The binder covered a surface made mostly of loops on an aminoacyl-tRNA deacylase from Sporomusaceae. Arginines and lysines gave this patch positive charge, while a tyrosine and several prolines offered rings for side chains to rest against.

Target sequence: MHYQFPWEKALQENGYAYQLLPQTRPLRSAEDGAAYFGIAVGQTAPVLLVEADPSQRFLCLLAGDRGRLDLVKAATLLNAPKLTPVKYKRVYDITGFEPGNMPLFGLNFPCLFDEALLRYPLVYGGSGQENLTLAVDPRALLALHQIAARLTCTE

Starting sequence of the 69-residue minibinder: MEMTFEEIAEMLIEVLSKFPYLSEEDIEDIREAFEKEPEKVLALSPEEVEEMVRNGDALEKFLKEEFGF

Predicted structure:
Amino acid sequence: MHYQFPWEKALQENGYAYQLLPQTRPLRSAEDGAAYFGIAVGQTAPVLLVEADPSQRFLCLLAGDRGRLDLVKAATLLNAPKLTPVKYKRVYDITGFEPGNMPLFGLNFPCLFDEALLRYPLVYGGSGQENLTLAVDPRALLALHQIAARLTCTE
Amino acid sequence: MEMTFEEIAEMLIEVLSKFPYLSEEDIEDIREAFEKEPEKVLALSPEEVEEMVRNGDALEKFLKEEFGF
């Protein structure tokens, strides 16, 4: 088979385990996704976009049990001025993806990576396609993104 | 069953607060939208409110269709 997404080739060639999982409905929270797949909430991997200004944006790859991201600490780790989340209404125009379908791969922003994701052999996040979840080895996120900073479990 | 605007709005906001892609500013924008057009929130049946609490897709669709989010 040829790949459904261009980033699958990199996952396969580098030997990262992954699985594309159809779902019968959208999943809108970490708790909902965890219940749907029968996994821990921390195995979900929400994707957020934050910015200091339009020329300085970061993709946050977070564990689903982290709660609200501490934007002051994130700005410090990223050596950035004050960060704010990109507003819901603006996400599609900036990324080409609805906020609920933000993908783990396929966006070209420097990343803040939550090391809590490494607790699991697979983490579950967006593929970029509605009703299709990507379960992937979290080490692929480290290897295949431009990592600007990491959140530790103590942060 | 008759619920007040405040009761319905707070139930829906509680669900939205769990969406990781909605910031506190997004939540406040939505709250203000509900307050500006409470008749759209009050038009929801108890069954529709319950579905939105259970199914975040229904709630997001409501926001898009009625308020332009």
């Amino acid at each position: 088979m040829h790949y459904q997404f261009p980033w699958e080739k990199a996952l396969q060639e580098n030997g990262y385990a992954y699985q594309l999982l159809p779902q019968t409905r959208p999943l809108r929270s970490a708790e909902d996704g965890a219940a749907y797949f029968g996994i821990a909430v921390g195995q979900t991997a929400p994707v957020l976009l934050v910015e200091a200004d339009p020329s300085q944006r970061f993709l946050c790859l977070l564990a689903g049990d982290r709660g609200r991201l501490d934007l002051v600490k994130a700005a410090t780790l990223l050596n950035a001025p004050k960060l704010t989340p990109v507003k819901y209404k603006r996400v599609y125009d900036i990324t080409g993806f609805e906020p609920g379908n933000m993908p783990l791969f396929g966006l070209n922003f420097p990343c803040l990576f939550d090391e809590a994701l490494l607790r699991y052999p697979l983490v579950y996040g967006g593929s970029g396609q509605e009703n299709l979840t990507l379960a992937v080895d979290p080490r692929a996120l480290l290897a295949l993104h431009q990592i600007a900073a990491r959140l530790t479990c103590t942060e | 069953m008759e619920m007040t605007f405040e009761e319905i709005a707070e139930m829906l906001i509680e669900v939205l607060s769990k969406f990781p892609y909605l910031s506190e500013e997004d939540i406040e924008d939505i709250r203000e939208a509900f307050e500006k057009e409470p008749e759209k929130v009050l038009a929801l049946s108890p069954e529709e409110v319950e579905e939105m609490v259970r199914n975040g897709d229904a709630l997001e669709k409501f926001l898009k269709e009625e308020f332009g989010f």

Every structure and every effect on binding described here came from a computational model, and none was measured. Each step mutated the working design, meaning the best binder up to that point.

## Step 1: Ser17 and Glu60

Serine 17 went to glutamine and glutamate 60 to tryptophan. The Ser17 backbone had hydrogen-bonded to target Arg68, while Glu60, in helix 5, had formed a salt bridge with target Arg28 and a hydrogen bond with target Tyr88. Once both mutations were in the sequence, predicted affinity was lower. The binder could not be placed reliably. Losing the salt bridge was a plausible cause, though the mutations were not separated.

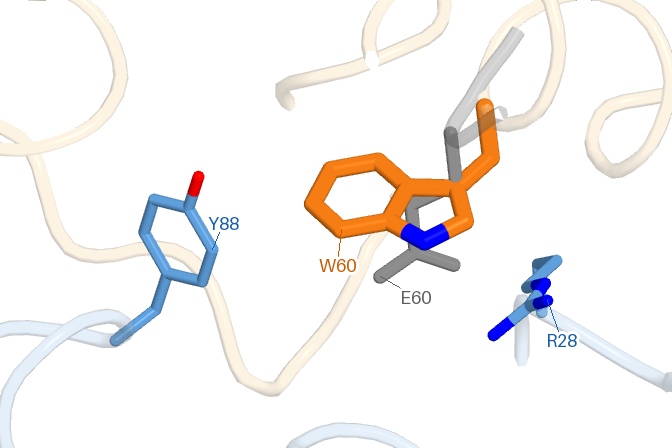
Glutamate 60 to tryptophan, with the old side chain gray, the new one orange, and target Arg28 and Tyr88 blue. Throughout, dashed lines are the polar contacts of just the one model drawn; the text goes by what most predictions agree on, which may be fewer bonds.

## Step 2: Glu60

Glutamate 60, the partner of target Arg28 and Tyr88, went to glutamine. In this variant, the binder's modelled hold on the target was weaker, and its position was uncertain. Glutamine has nearly the shape of glutamate and can still form hydrogen bonds, so the result suggested that the negative charge mattered.

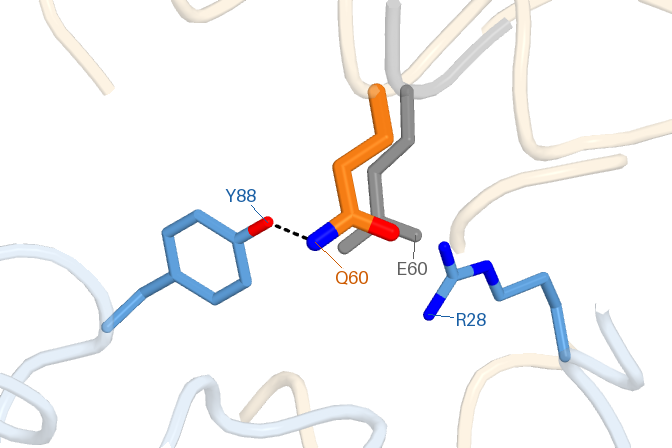
Glutamate 60 to glutamine, beside target Arg28 and Tyr88.

## Step 3: Asp57 and Glu60

Aspartate 57 went to glutamate and glutamate 60 to aspartate. Both helix 5 acids had paired with target Arg28, and Asp57 had also rested on target Pro26. This form was predicted to perform worse than the working design, and it gave no dependable contacts. Both charges were preserved, so reach probably mattered too: aspartate is one carbon shorter than glutamate.

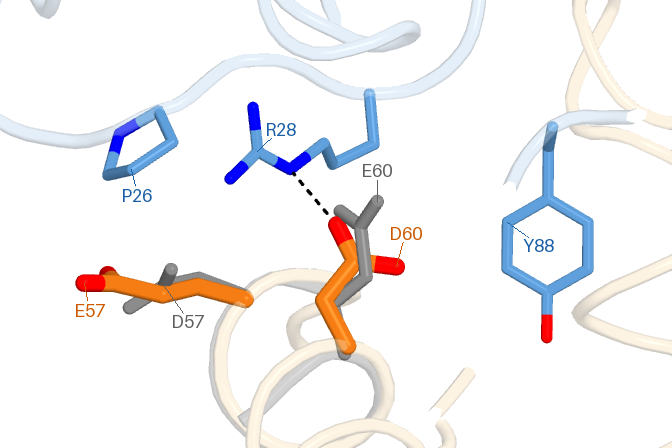
Glutamate 60 to aspartate and aspartate 57 to glutamate, with target Pro26, Arg28 and Tyr88.

## Step 4: Pro20 and Phe69

Proline 20 went to tyrosine and phenylalanine 69 to leucine. These loop residues had lain against target Pro46 and Lys89, respectively. The pair worsened computed binding greatly, leaving no trustworthy arrangement of the complex. Proline restricts the backbone and may have held its loop in shape, but losing the ring at position 69 could also have contributed.

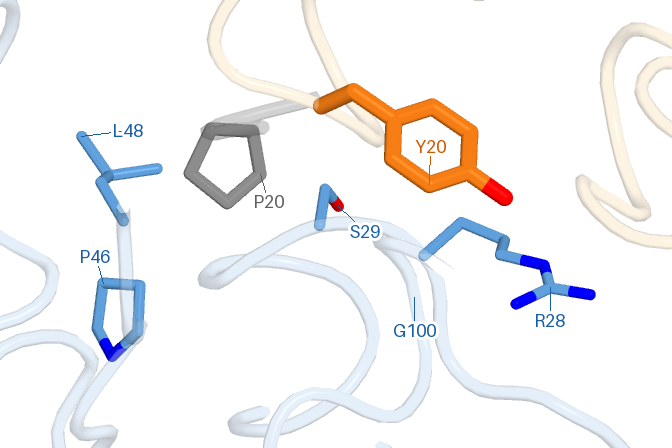
Proline 20 to tyrosine, overlaid on the earlier pose near target Arg28, Pro46 and Leu48.

## Step 5: Glu24 and Asp26

In helix 2, glutamate 24 went to leucine and aspartate 26 to alanine. Glu24 had only grazed target Arg68, whereas Asp26 had sat against target Lys87 and Tyr88 and hydrogen-bonded to the latter's backbone. The prediction was a far poorer binder, with no clear placement. An alanine side chain cannot make that hydrogen bond, which made position 26 the likelier cause.

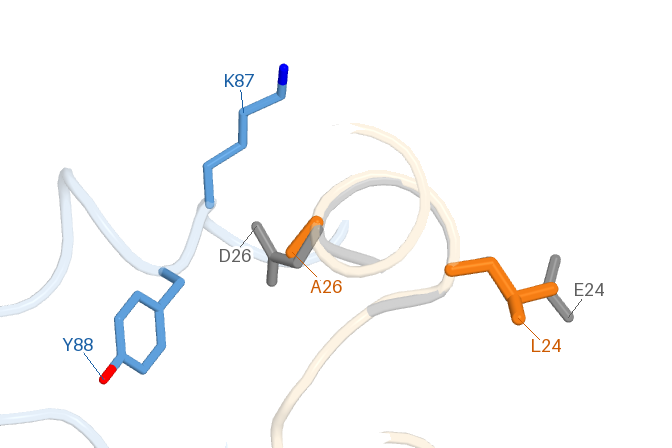
Glutamate 24 to leucine and aspartate 26 to alanine, overlaid on the earlier pose with target Lys87 and Tyr88.

## Step 6: Tyr21

Tyrosine 21, a loop residue lying on target Tyr88, Pro99 and Gly100, went to glutamine. The mutation had essentially no effect on predicted binding. Gln21 still touched target Tyr88 and Pro99 and added a hydrogen bond to the backbone of target Val47, while binder Lys64 gained a salt bridge with target Glu98. These polar contacts may have offset the lost ring. The starting sequence remained the working design.

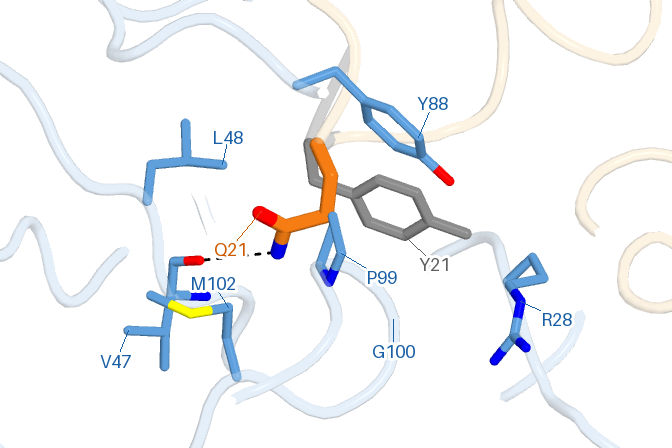
Tyrosine 21 to glutamine, among target Val47, Tyr88, Pro99 and Gly100.

## Step 7: Leu22

Leucine 22 went to valine. This loop residue had leaned on target Tyr88, with its backbone hydrogen-bonded to target Arg68. Once valine was in the sequence, predicted affinity was much higher, and the variant became the working design.

Val22 kept both interactions. Elsewhere, binder Lys64 paired with target Glu98, and binder Asp57 came near the like charge of target Glu130. The contacts did not explain so large a gain, since the same Lys64 bridge had appeared in step 6 without net benefit. Perhaps compact valine, which branches close to the backbone, fitted better or steadied the loop.

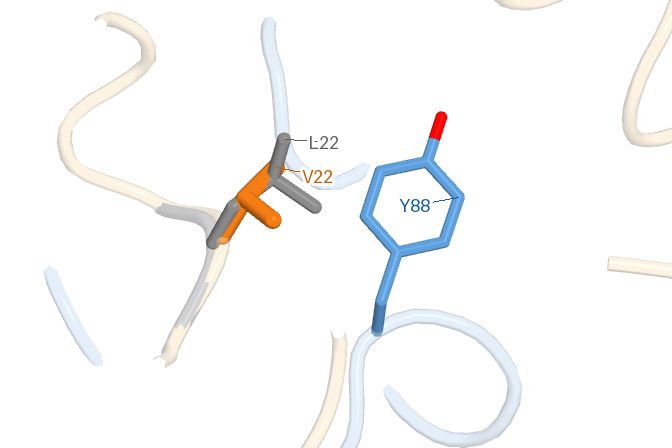
Leucine 22 to valine, against target Tyr88.

## Step 8: Tyr21 and Asp57

Tyrosine 21 went to phenylalanine and aspartate 57 to glycine. Tyr21 had covered target Tyr88, Pro99 and Gly100. Asp57 had touched target Pro26 and bridged to target Arg28, close to target Glu130. In this variant, the modelled hold was much stronger, and both mutations joined Val22 in the working design.

Phe21 kept the ring's contacts and added target Arg28, while Gly57 scarcely reached the target. The packing of binder Glu60 also shifted from target Tyr88 toward Arg28. Removing a hydroxyl may have eased burial of the ring, and removing the acid may have relieved repulsion, but neither mutation could be credited alone.

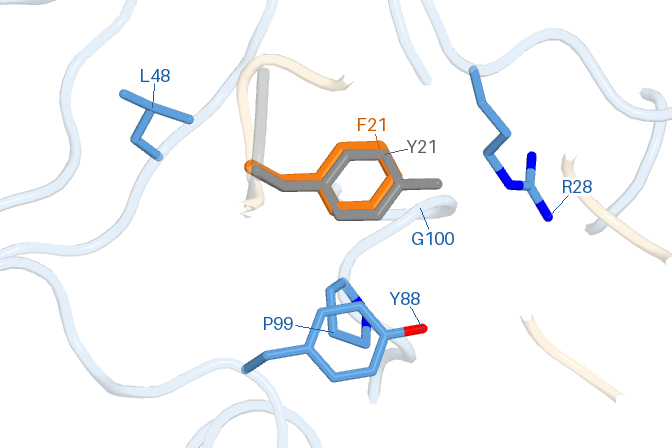
Tyrosine 21 to phenylalanine, among target Arg28, Tyr88, Pro99 and Gly100.

## Step 9: Asp26

Aspartate 26, which had contacted target Lys87 and Tyr88 and bonded to the Tyr88 backbone, went to valine. This form performed far worse than the working design in the prediction, and its placement was unresolved. As in step 5, a nonpolar side chain could not accept the hydrogen bond, which pointed to that bond as an anchor.

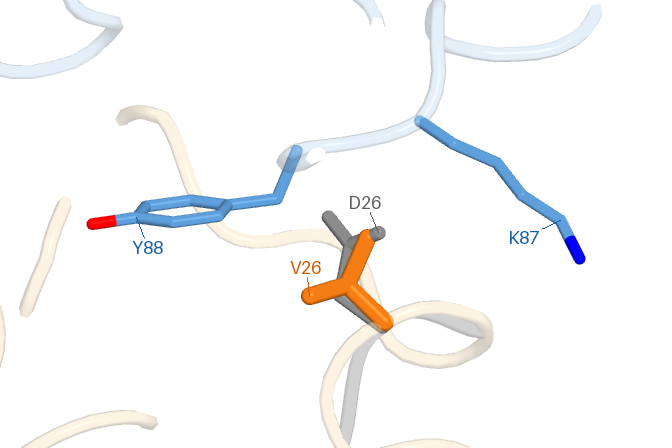
Aspartate 26 to valine, overlaid on the earlier pose with target Lys87 and Tyr88.

## Step 10: Val22 and Glu60

Valine 22 went to alanine and glutamate 60 to tyrosine. Both had contacted target Tyr88, and Glu60 had also paired with target Arg28. Together the mutations sharply worsened expected binding, and no reliable complex emerged. Alanine may have been too small to pack well, and tyrosine lacked the charge for a salt bridge.

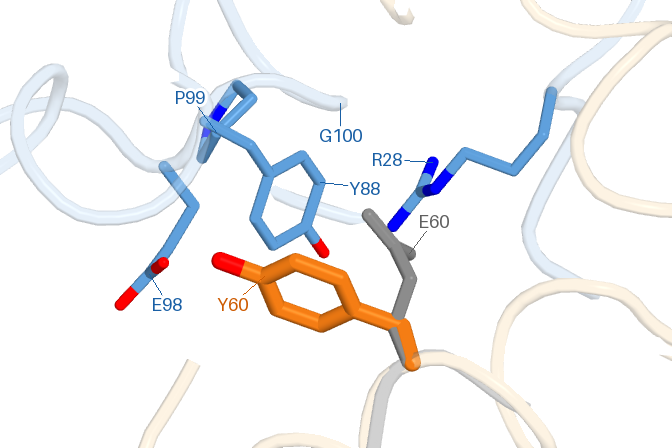
Glutamate 60 to tyrosine, overlaid on the earlier pose near target Arg28, Tyr88 and Glu98.

## Step 11: Asp29 and Phe69

Aspartate 29 went to histidine and phenylalanine 69 to tryptophan. Asp29, in helix 2, had formed a salt bridge with target Lys87, and Phe69 had rested on target Tyr88 and Lys89. The result was computed to be a far poorer binder, with an uncertain position. The lost charge, the bulkier ring or both could have been responsible.

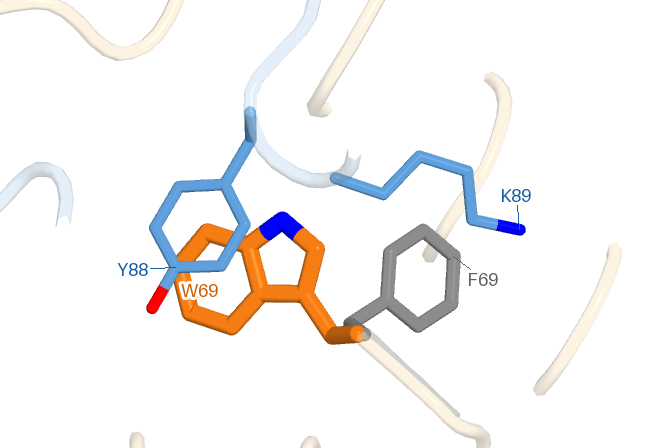
Phenylalanine 69 to tryptophan, overlaid on the earlier pose with target Tyr88 and Lys89.

## Step 12: Phe19

Phenylalanine 19, a loop residue lying against target Arg28, went to valine. The mutation weakened predicted binding greatly. Val19 hardly reached that arginine, and binder Phe21 lost contact with it too. An aromatic ring can interact favorably with arginine's flat, charged end, and valine probably offered too little surface to compensate.

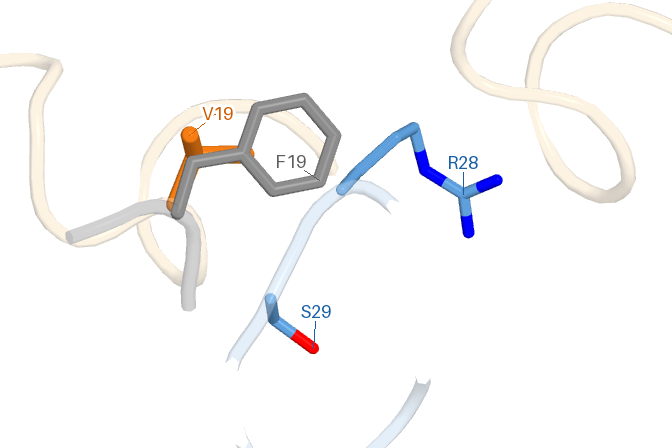
Phenylalanine 19 to valine, beside target Arg28 and Ser29.

## Step 13: Lys18 and Glu60

Lysine 18 went to leucine and glutamate 60 to tyrosine. Lys18, in helix 1, had only brushed target Arg28 and Ser29, while Glu60 had bonded to target Arg28 and Tyr88. With both mutations in place, predicted affinity was much lower, and the contacts could not be read reliably. Tyr60, shared with step 10, was the likelier cause.

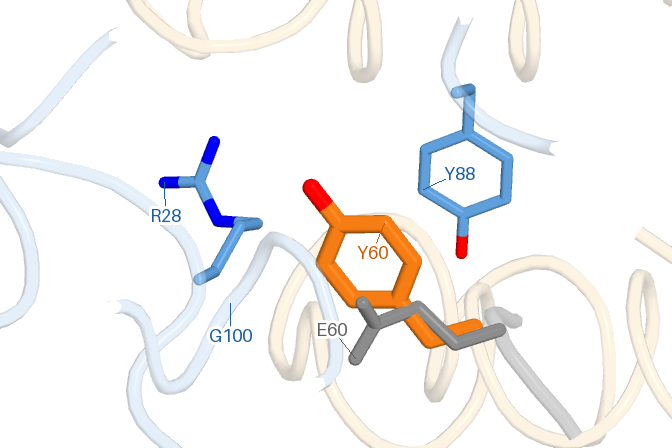
Glutamate 60 to tyrosine, with target Arg28, Tyr88 and Gly100.

## Step 14: Phe21 and Val22

Phenylalanine 21 went to tyrosine and valine 22 to phenylalanine. Both had touched target Tyr88, and Phe21 had also met target Arg28, Pro99 and Gly100. In this variant, the modelled hold was weaker. Those contacts survived, and Tyr21 added a hydrogen bond to target Arg28, but binder Phe69 lost touch with target Tyr88. Extra bulk at position 22 may have crowded that region and outweighed the new bond.

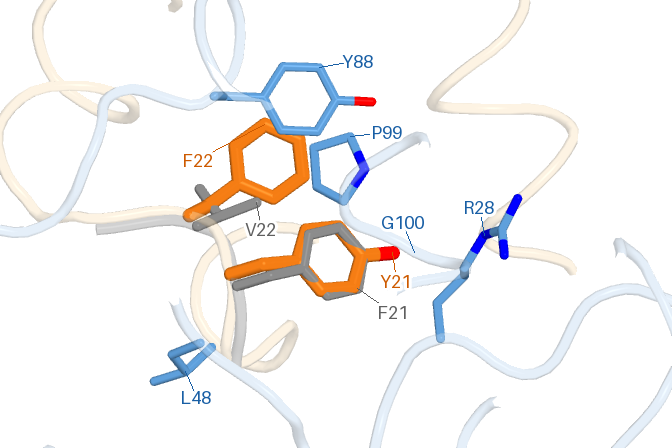
Phenylalanine 21 to tyrosine and valine 22 to phenylalanine, among target Arg28, Tyr88, Pro99 and Gly100.

## Step 15: Glu25

Glutamate 25, which had lain along target Lys87 from helix 2, went to aspartate. This form was predicted to perform on a par with the working design and was not carried forward. The shorter acid made only glancing contact with the lysine, suggesting that this packing contributed little.

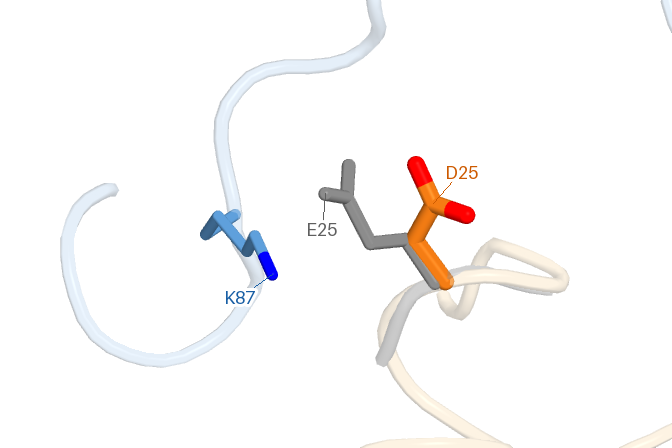
Glutamate 25 to aspartate, beside target Lys87.

## Step 16: Val22

Valine 22, seated against target Tyr88, went to lysine. The mutation worsened computed binding severely, and the binder had no dependable placement. A long, positively charged chain probably suited neither the close packing nor a surface already rich in positive charge.

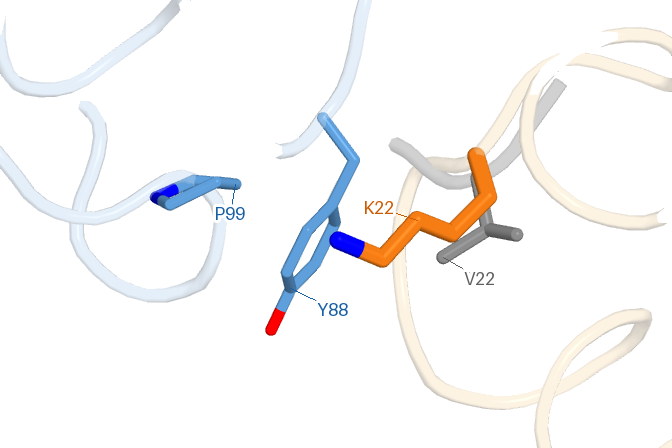
Valine 22 to lysine, overlaid on the earlier pose with target Tyr88 and Pro99.

## Step 17: Val22 again

Valine 22, with its side chain on target Tyr88 and its backbone bonded to target Arg68, went back to leucine. The prediction was a poorer binder than the working design. Leu22 made the same contacts, so, as in step 7, the preference for valine seemed to lie in fit or loop shape.

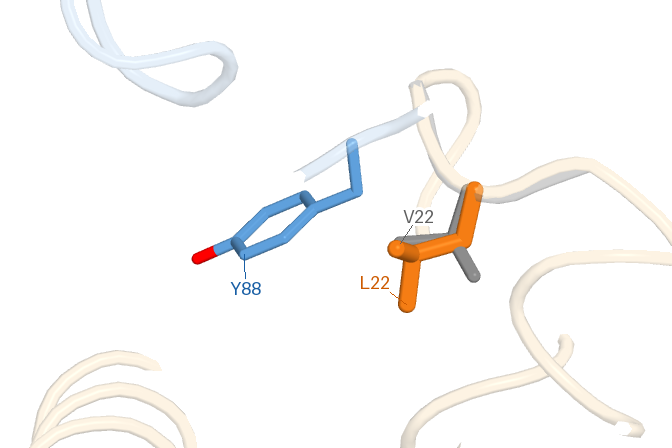
Valine 22 to leucine, against target Tyr88.

## Step 18: Ser17 and Phe19

Serine 17 went to aspartate and phenylalanine 19 to glutamate. The Ser17 backbone had bonded to target Arg68, and Phe19 had covered target Arg28. The pair weakened predicted binding greatly.

Asp17 formed a salt bridge with target Arg68, and Glu19 hydrogen-bonded to target Ser29 and the backbone of target Ala30. Binder Glu60 traded its bond with target Tyr88 for one with the target Gly100 backbone, binder Leu63 met target Tyr88, and binder Phe21 lost target Arg28. The new contacts apparently could not replace the aromatic packing on that arginine, in keeping with step 12.

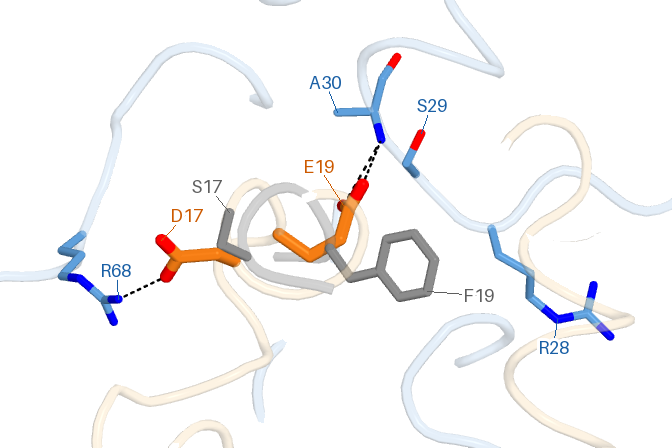
Phenylalanine 19 to glutamate and serine 17 to aspartate, with target Arg28, Ser29, Ala30 and Arg68.

## What the predictions favored

The best design was that of step 8, predicted to bind far better than the start and with a confidently modelled interface. It carried tyrosine 21 to phenylalanine, leucine 22 to valine and aspartate 57 to glycine.

Final sequence: MEMTFEEIAEMLIEVLSKFPFVSEEDIEDIREAFEKEPEKVLALSPEEVEEMVRNGGALEKFLKEEFGF

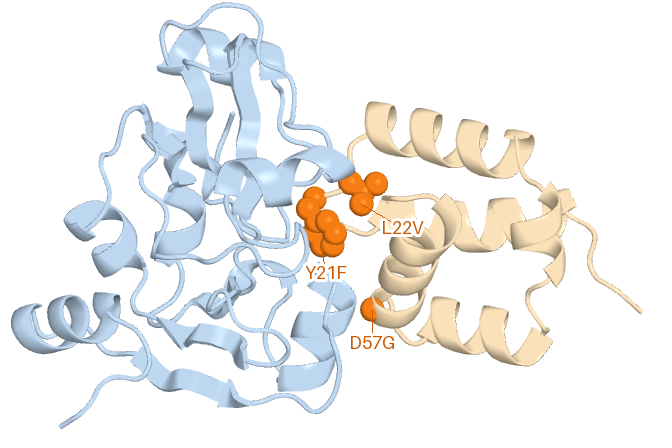
The final complex, with the target pale blue, the binder pale orange, and side chains that differ from the start as orange spheres.

The predictions favored a binder that surrounded target Arg28 and Tyr88 with a nonpolar loop and precisely placed acids. Single mutations supported an aromatic ring at binder position 19, compact valine at 22, aspartate at 26 for the target backbone, and glutamate at 60 for the arginine. Phe21 and Gly57 were favored as a pair. The case for keeping binder Ser17, Pro20, Asp29 and Phe69 was less certain because each changed only alongside another residue, while position 25 tolerated a shorter acid.

The changes to avoid, by these predictions, were removing the acids at 26 or 60, giving up the ring at 19, and placing a larger or positively charged side chain at 22. Extra hydrogen bonds and salt bridges did not rescue variants that disturbed the central packing.